The surface this nanobody covers is a mostly helical patch on a TusE/DsrC/DsvC family sulfur relay protein from a Hyphomicrobiales bacterium. Acidic and basic side chains lie close together there, beside a nonpolar stretch of alanine and valine.

Target sequence: MHDILHPSQTGQNNEFPNAPVGWTTTEAQEKALAFGIKLGEDHWELVKVLQGCYAEDQNPPVRRLCDALAAVFKPRGGRKYLQQLFPGGPVTQGCAIAGLEPPAGTTNGSVGSVQ

Starting nanobody: EVQLVESGGGLVQAGGSLRLSCAASGFTLSTYDIYWYRQAPGKEREWVAAIGSDDLTDYADSVKGRFTISRDNSKNTVYLQMNSLKPEDTAVYYCNVLMLRSGGRLRIYWGQGTQVTVSS

Structure prediction before any mutation:
């Protein structure tokens, strides 16, 4: 049991308790394929982290998302590993795959821009 | 147990200053990222400032240049220095910390908040 399961958990299943309404893992895999990413265990973990952050704060700053991902992935190589998992940006690509609107500022960087 | 207690709020006139404190217990504050949020009546809670375990700071656009977040590790306390206060800064101010619990679960611990009221 963890506290990030709040009343805003619509459309969730047992594996992704904070998933947005209408989100499916099939849709996520199709989006990841469009980015050239084959989703593995660590990619799915990142998706869960982002969905959890949005359950706690509908408009999280990019800093909150980056810090949450860094905290979870610190033992696995931290920010460098996150960039290897998502070459176009872990927040930008991660939010797209997770069915979330990325925060302002994630589309301004040359690295990780979805343009 | 993890606990955050905010203090230092009060009534101040526009253009004035306040310093808020967020005292932490049950964990070592310097190894975590600490956030200030605020919530004005009838509005959603919004992010204000953050200080990371790496000492990097960040601010919402609406407070940049007026607010400064800092940390005193010897007191296990984070501060928010608020200068050039405006009536729109009136809100309850909360600090919070994001922690990774066993089993990979994230939890946000919130303080109970401190009221800041800026009169025109």
């Amino acid at each position: 049991m963890h506290d990030i399961l709040h009343p805003s958990q619509t459309g969730q299943n047992n594996e992704f308790p904070n998933a947005p309404v209408g989100w499916t893992t099939t849709e996520a895999q199709e989006k990841a394929l469009a980015f050239g990413i084959k989703l593995g265990e660590d990619h799915w973990e990142l998706v869960k982290v982002l969905q959890g952050c949005y359950a706690e704060d509908q408009n999280p700053p990019v800093r909150r998302l980056c810090d949450a991902l860094a905290a979870v992935f610190k033992p696995r190589g931290g920010r460098k590993y996150l960039q290897q998992l998502f070459p176009g940006g872990p927040v930008t690509q991660g939010c797209a795959i997770a069915g979330l609107e990325p925060p302002a500022g994630t589309t301004n960087g040359s690295v990780g821009s979805v343009q | 147990e993890v606990q955050l207690v905010e203090s230092g709020g009060g009534l101040v006139q526009a253009g004035g200053s306040l310093r808020l404190s967020c005292a932490a217990s049950g964990f070592t504050l310097s190894t975590y990222d600490i956030y200030w949020y605020r919530q004005a009546p009838g509005k959603e809670r919004e992010w204000v400032a953050a200080i990371g375990s790496d000492d990097l700071t960040d601010y919402a656009d609406s407070v940049k240049g007026r607010f400064t977040i800092s940390r005193d590790n010897s007191k296990n306390t984070v501060y928010l220095q608020m200068n050039s206060l405006k009536p729109e800064d009136t809100a309850v101010y909360y600090c919070n910390v994001l922690m990774l619990r066993s089993g990979g679960r994230l939890r946000i611990y919130w303080g109970q908040g401190t009221q800041v009221t800026v009169s025109s």

Residues are numbered sequentially along each chain, not by an antibody scheme. Every structure and every shift in binding described here is computed, and none is confirmed by measurement. Each step makes one or more swaps in the parent sequence, the best design up to that point, and is judged against it.

## Step 1: CDR3

Which bin does N96T + L100F + G104D belong in: stronger binder, weaker binder, or no change?

Result: a much weaker binder, by prediction. In the parent's CDR3, Asn96 hydrogen-bonds to target Arg64, Leu100 rests against target Val72, and Gly104 has no steady partner. The variant has no reliable docked position, so the loss cannot be traced to one swap.

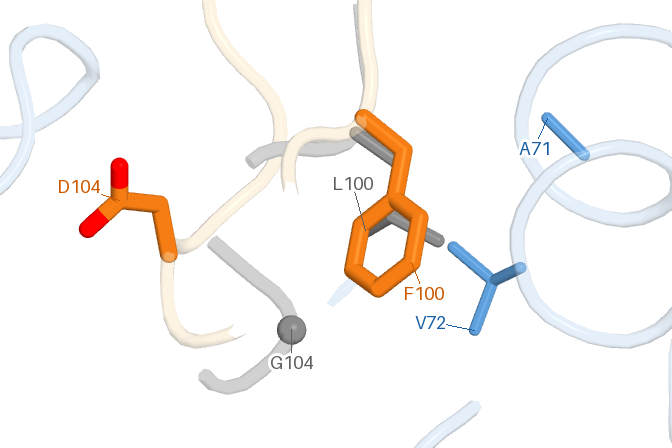
L100F + G104D on the parent's pose near target Ala71 and Val72, with old side chains gray, new ones orange and target residues blue. Here and below, any dashes link polar atoms that lie close in one sampled model; the discussion ignores those that don't recur across predictions.

## Step 2: CDR2 and CDR3

How would binding shift if the nanobody took on L56Y + L100M + I108V?

Result: it is predicted to weaken. Binder Leu56 makes a backbone hydrogen bond with target Arg63, while binder Ile108 lies against target Glu56 and Arg64. Methionine and valine keep the CDR3 positions nonpolar, yet the variant's placement is too uncertain to show what replaces the old contacts.

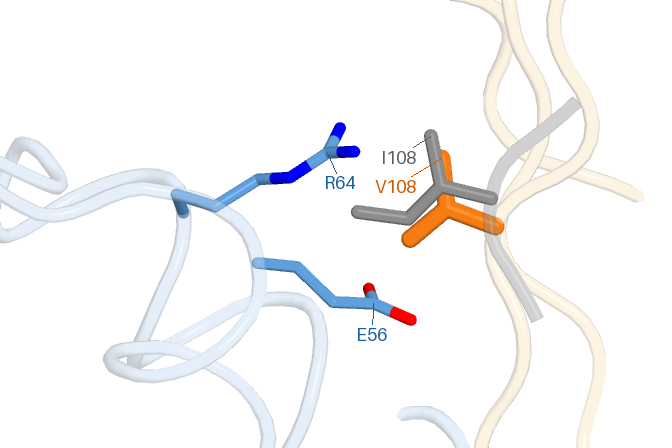
I108V beside target Glu56 and Arg64.

## Step 3: CDR1 and CDR2

Is Y35W + L56V an improvement over the parent sequence?

Result: no, it is a large predicted setback. Binder Tyr35 leans on target Arg63 and Arg64 and hydrogen-bonds to target Asp67. Tryptophan is bulkier and has no hydroxyl, while a branched valine could alter the CDR2 backbone. Either might explain why no dependable complex emerges.

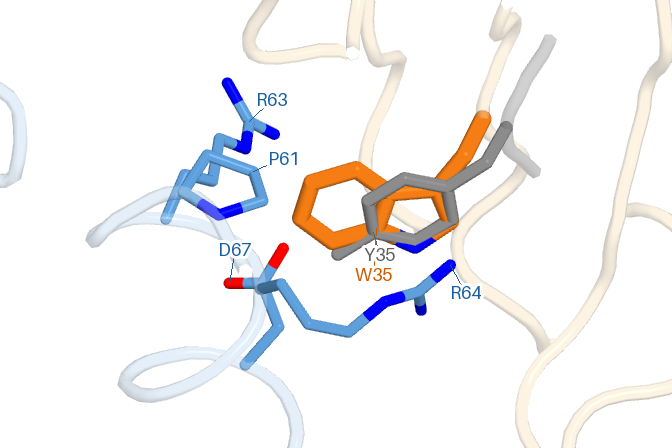
Y35W among target Pro61, Arg63, Arg64 and Asp67.

## Step 4: CDR2 and CDR3

Stronger, weaker or unchanged: where does L56Y + R105M + I108H fall?

Result: far weaker, as modelled. Binder Arg105 has no lasting contact to lose, whereas binder Leu56 and Ile108 both touch the target's arginine pair. The variant does not settle convincingly. Every design so far that replaces Leu56 fares poorly, though always with other swaps present.

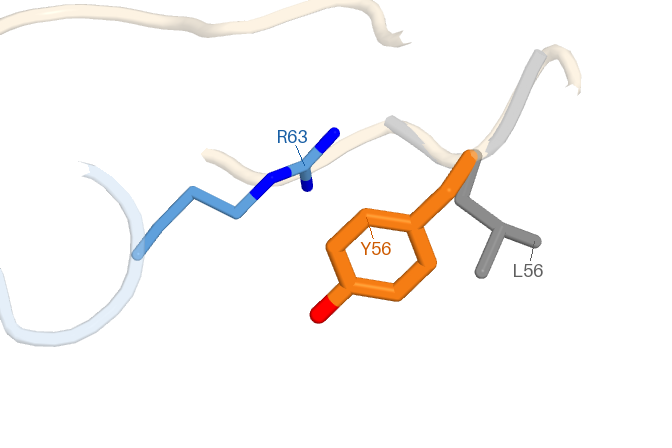
L56Y laid onto the parent's pose beside target Arg63.

## Step 5: CDR3

What happens to binding with I108S?

Result: it is expected to strengthen. Isoleucine only presses a hydrocarbon against target Glu56 and Arg64, whereas serine hydrogen-bonds to both. A small hydroxyl group probably suits these charged neighbors better. Elsewhere, binder Tyr35 settles against target Asp67, and binder Tyr37 loses its hydrogen bond to target Asp57. I108S enters the parent sequence.

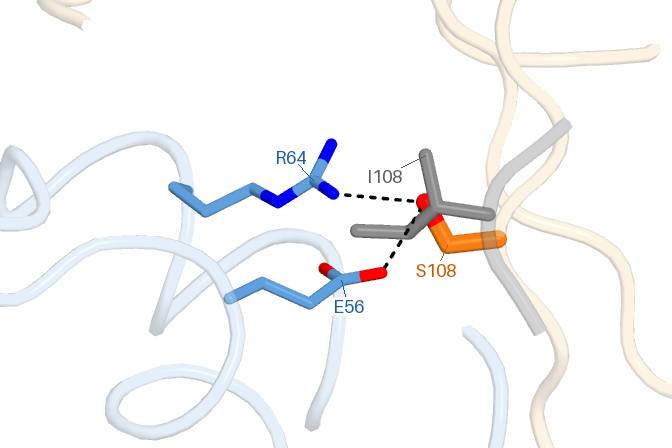
I108S with target Glu56 and Arg64.

## Step 6: CDR1

Does Y35A improve on the parent?

Result: no, predicted binding falls sharply. Binder Tyr35 now lies across target Arg64 and Asp67 and hydrogen-bonds to the aspartate. Alanine removes both ring and hydroxyl, and the nanobody loses any clear docked position, suggesting that this site anchors the interface.

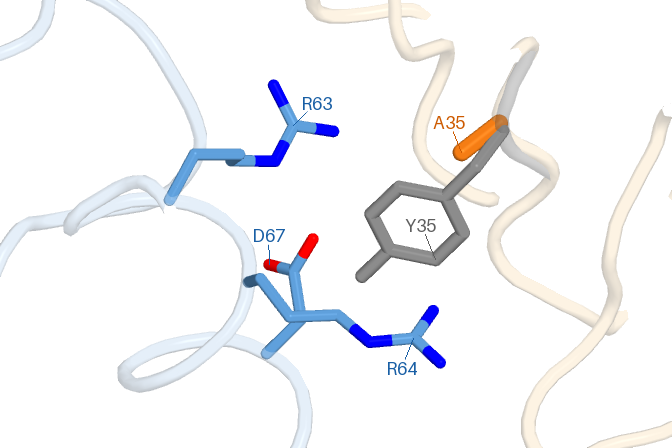
Y35A laid onto the parent's pose near target Arg63, Arg64 and Asp67.

## Step 7: CDR1

Does Y35L sort as stronger, weaker or the same?

Result: much weaker in the prediction. Leucine offers more bulk than alanine, but again no trustworthy complex forms. Hydrophobicity alone seems insufficient against target Arg64 and Asp67, where a flat ring with a polar group can both cover side chains and bond to them.

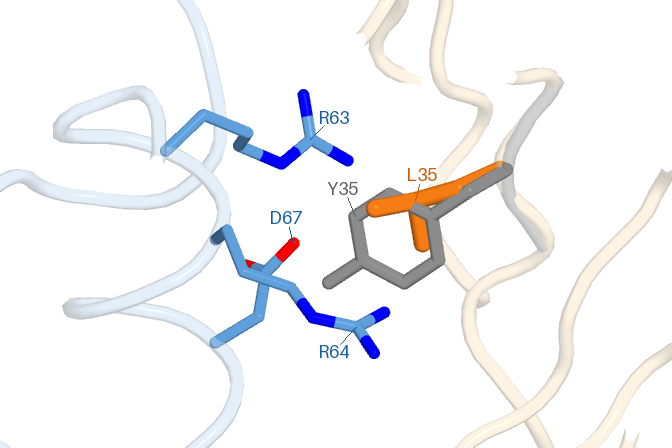
Y35L laid onto the parent's pose near target Arg63, Arg64 and Asp67.

## Step 8: CDR3

Which way does binding move with N96D + L100I?

Result: it is predicted to weaken greatly. Aspartate could in principle turn the hydrogen bond from binder Asn96 to target Arg64 into a salt bridge, and isoleucine could still cover target Val72. The model supports neither idea, since the binding arrangement becomes uncertain. Which swap is responsible remains open.

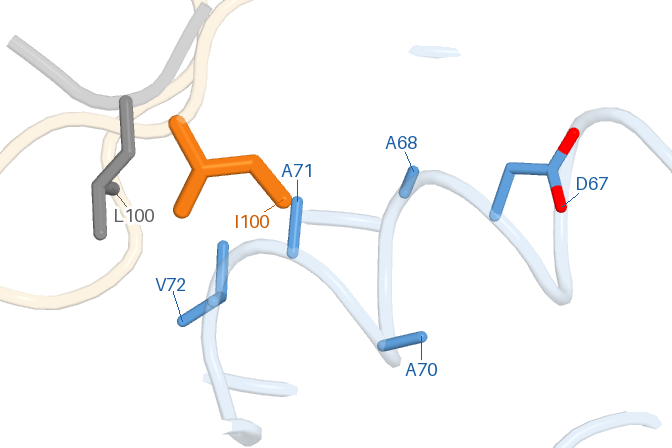
L100I laid onto the parent's pose near target Asp67, Ala68, Ala70, Ala71 and Val72.

## Step 9: CDR2

Is D58Q an advance on the parent?

Result: yes, a predicted improvement. Binder Asp58 only grazes target Arg63, while the longer glutamine lies against it. Binder Asp33 and Asp54 also gain salt bridges to that arginine. Giving up an acid near a base may seem costly, but it perhaps lets Arg63 turn toward better-placed partners. D58Q is carried forward.

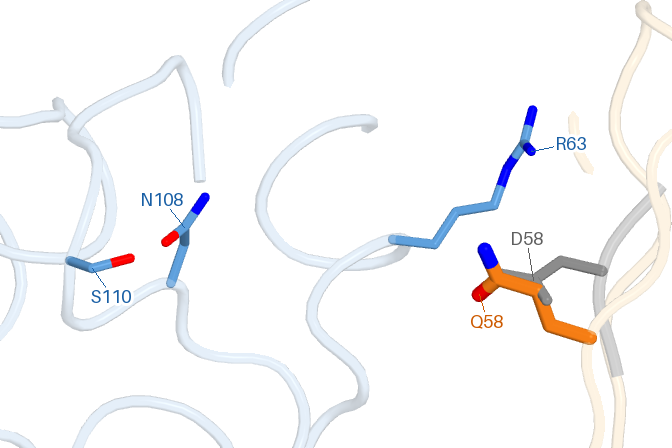
D58Q with target Arg63, Asn108 and Ser110.

## Step 10: CDR1 and CDR3

Into which bin does D33Y + L100I + L106G go?

Result: weaker binder, by computation. Binder Tyr33 still touches target Asp67 without the old charge repulsion, but gives up the salt bridge to target Arg63. In CDR3, Ile100 only skims the area around target Val72, and Gly106 loses leucine's hold on target Ala68 and Val72.

The nanobody shifts, gaining hydrogen bonds from its Ser102 and Gly103 to target Glu45 and from its Ser108 backbone to target Glu56. These apparently do not repay the losses.

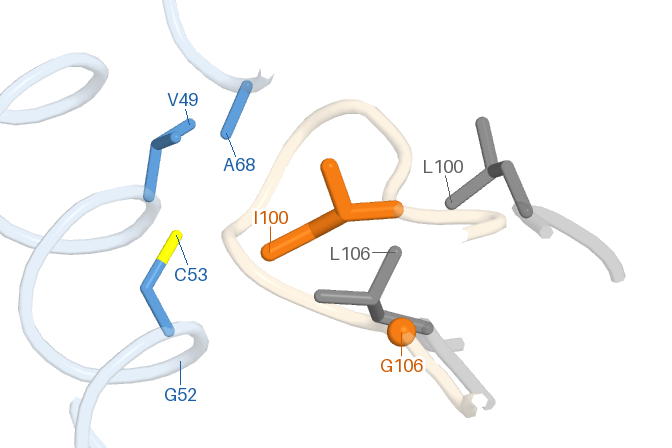
L100I + L106G, with the old binder laid onto the new pose, near target Val49, Gly52, Cys53 and Ala68.

## Step 11: CDR2

How does binding respond to G52Y?

Result: it is expected to weaken considerably. Binder Gly52 scarcely reaches target Arg63, and tyrosine makes firm contact. However, the arginine loses both its salt bridge with binder Asp33 and its contact with binder Gln58. In this setting, the ring seems to displace more than it supplies.

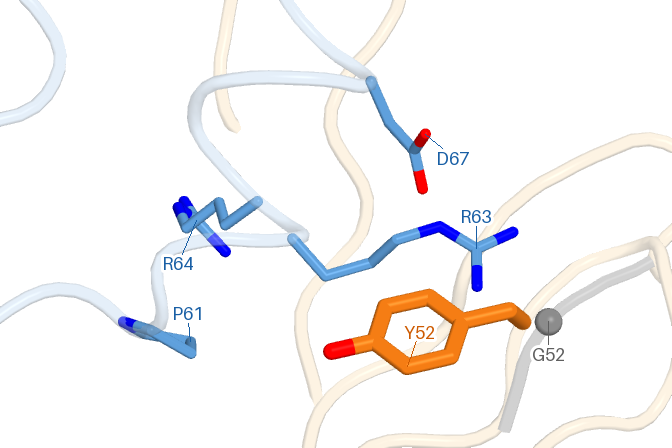
G52Y among target Pro61, Arg63, Arg64 and Asp67.

## Step 12: CDR1

Does Y35W do better than the parent?

Result: no, it is a predicted step backward. Tryptophan keeps the hydrogen bond to target Asp67, but trades contact with target Arg64 for Ala71 as the nanobody shifts. Binder Asp33 leaves target Arg63 and Asp67 to pair with target Lys74, while binder Trp47 and Gln58 engage Arg63. The larger ring supports a complex, but apparently a less favorable one.

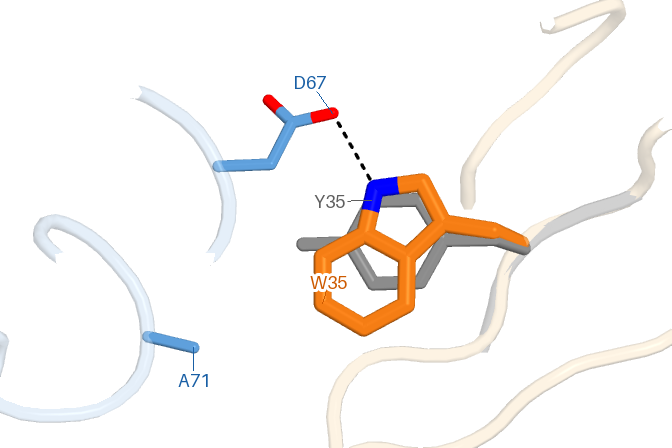
Y35W, with the old binder laid onto the new pose, beside target Asp67 and Ala71.

## Step 13: All three CDRs

Is Y35W + G52Y + L98M a stronger binder, a weaker one, or no different?

Result: a stronger binder, as predicted. Binder Trp35 now lies against target Pro61 and Arg64, without the hydrogen bond to Asp67. Binder Tyr52 covers target Arg63, and binder Met98 keeps leucine's contacts with target Arg64 and Ala68.

The framework's Tyr37 regains its hydrogen bond to target Asp57 and also meets Arg64. Meanwhile, binder Asp33 and Gln58 let go of Arg63, and binder Ser108 loses its bond to Arg64.

Two swaps that hurt separately thus belong to a better combination. The rings may accommodate each other, or flexible methionine may make room, but no variant separates these explanations. All three swaps are kept.

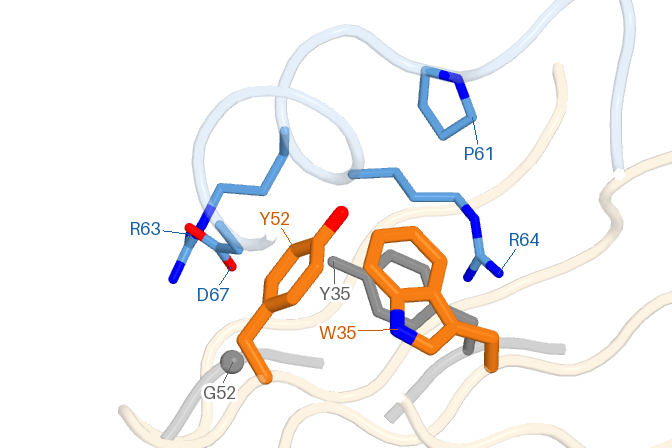
Y35W + G52Y among target Pro61, Arg63, Arg64 and Asp67.

## Step 14: CDR1

What would L29V + D33T do to binding?

Result: the model expects it to strengthen. Binder Asp33, having lost its salt bridge, still sits beside the like charge of target Asp67. Threonine replaces that repulsion with a hydrogen bond. This is the likelier source of the gain, since binder position 29 has no steady contact before or after, but the swaps are not tested apart.

Binder Trp35 also exchanges target Pro61 for Asp67, and binder Asp54 loses its salt bridge to target Arg63. Both swaps join the parent.

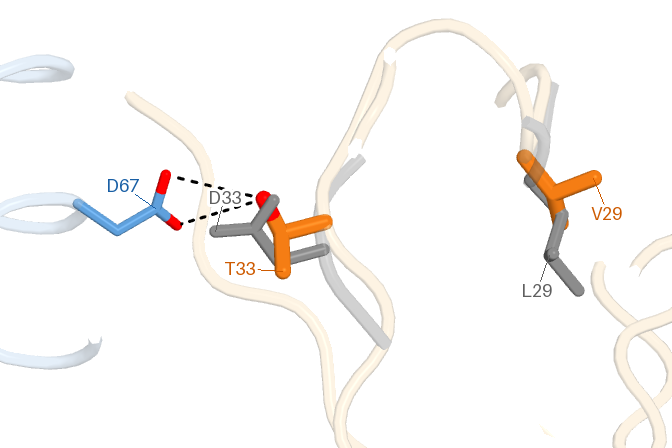
L29V + D33T, with target Asp67.

## Step 15: CDR1 and CDR3

Is T33I + N96G an improvement?

Result: no, it is far behind in predicted binding. Isoleucine lacks the hydroxyl that binder Thr33 offers target Asp67, and glycine lacks the amide that binder Asn96 offers target Arg64. No credible docking remains, plausibly because both charged residues lose a hydrogen-bond partner.

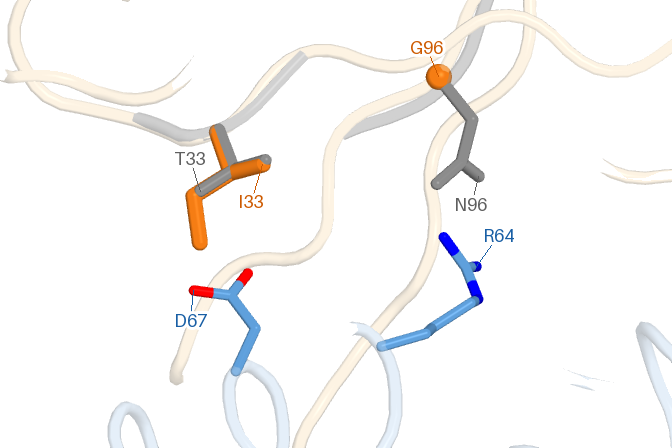
T33I + N96G laid onto the parent's pose near target Arg64 and Asp67.

## Step 16: CDR3

How does L100Q + L106Y sort: stronger, weaker or unchanged?

Result: weaker, in the model. Binder Tyr106 keeps leucine's contacts with target Ala68 and Val72 and adds Ala71. Binder Gln100, however, only brushes Ala71 and Val72, where leucine sat firmly on the valine. A polar amide probably suits this nonpolar patch poorly, although the tyrosine may share the blame.

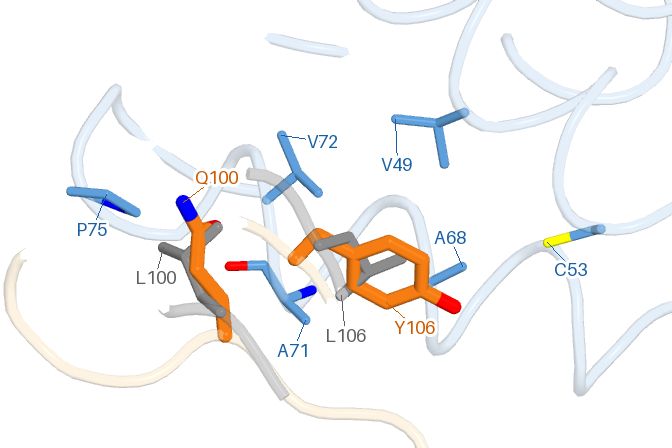
L100Q + L106Y near target Val49, Cys53, Ala68, Ala71, Val72 and Pro75.

## Step 17: CDR3

How would binding shift with G104Q?

Result: it is predicted to stay about the same. Binder Gly104 only skims target Glu45 and Arg76, and glutamine finds no steady partner. Binder Leu100 also slips from target Val72, with no evident cost. The swap is not kept.

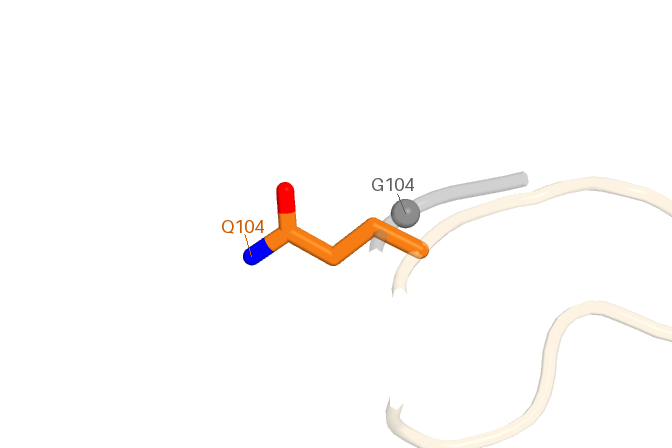
G104Q, with no target residue close enough to be drawn.

## What the target wants

The best design comes from step 14. It carries L29V + D33T + Y35W + G52Y + D58Q + L98M + I108S, has a confidently modelled interface, and is predicted to bind far better than the start.

Final nanobody: EVQLVESGGGLVQAGGSLRLSCAASGFTVSTYTIWWYRQAPGKEREWVAAIYSDDLTQYADSVKGRFTISRDNSKNTVYLQMNSLKPEDTAVYYCNVMMLRSGGRLRSYWGQGTQVTVSS

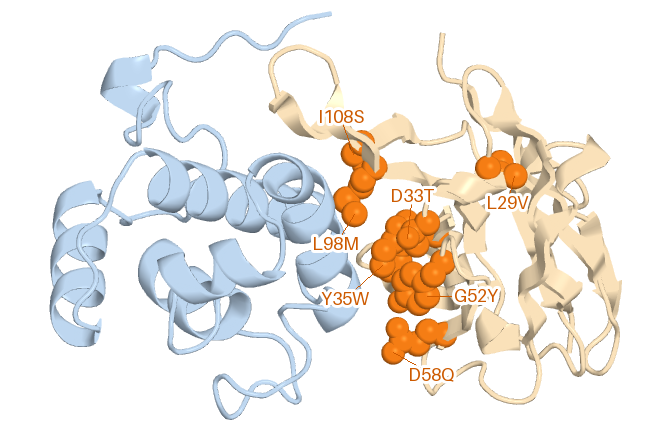
The whole final complex, with the target pale blue, the binder pale orange and side chains that differ from the start as orange spheres.

The predictions favor broad side chains over the target's arginines: binder Tyr52 on Arg63, and binder Trp35 and Met98 on Arg64. These three are supported only as a set.

They also favor neutral hydrogen-bond partners for the target's charges. Binder Thr33 serves Asp67, Asn96 serves Arg64, Tyr37 serves Asp57 and Arg64, and Ser108 and Trp110 serve Glu56. At binder position 58, glutamine is preferred to aspartate.

Nonpolar surface is best matched in kind, with binder Leu100 and Leu106 over target Val72, and binder Trp47 against target Pro61.

The predictions discourage alanine or leucine at binder position 35, and introducing either Trp35 or Tyr52 alone. More tentatively, since the evidence comes from combined swaps, they argue against an acid facing target Asp67 and against replacing binder Leu56, Asn96 or Leu100.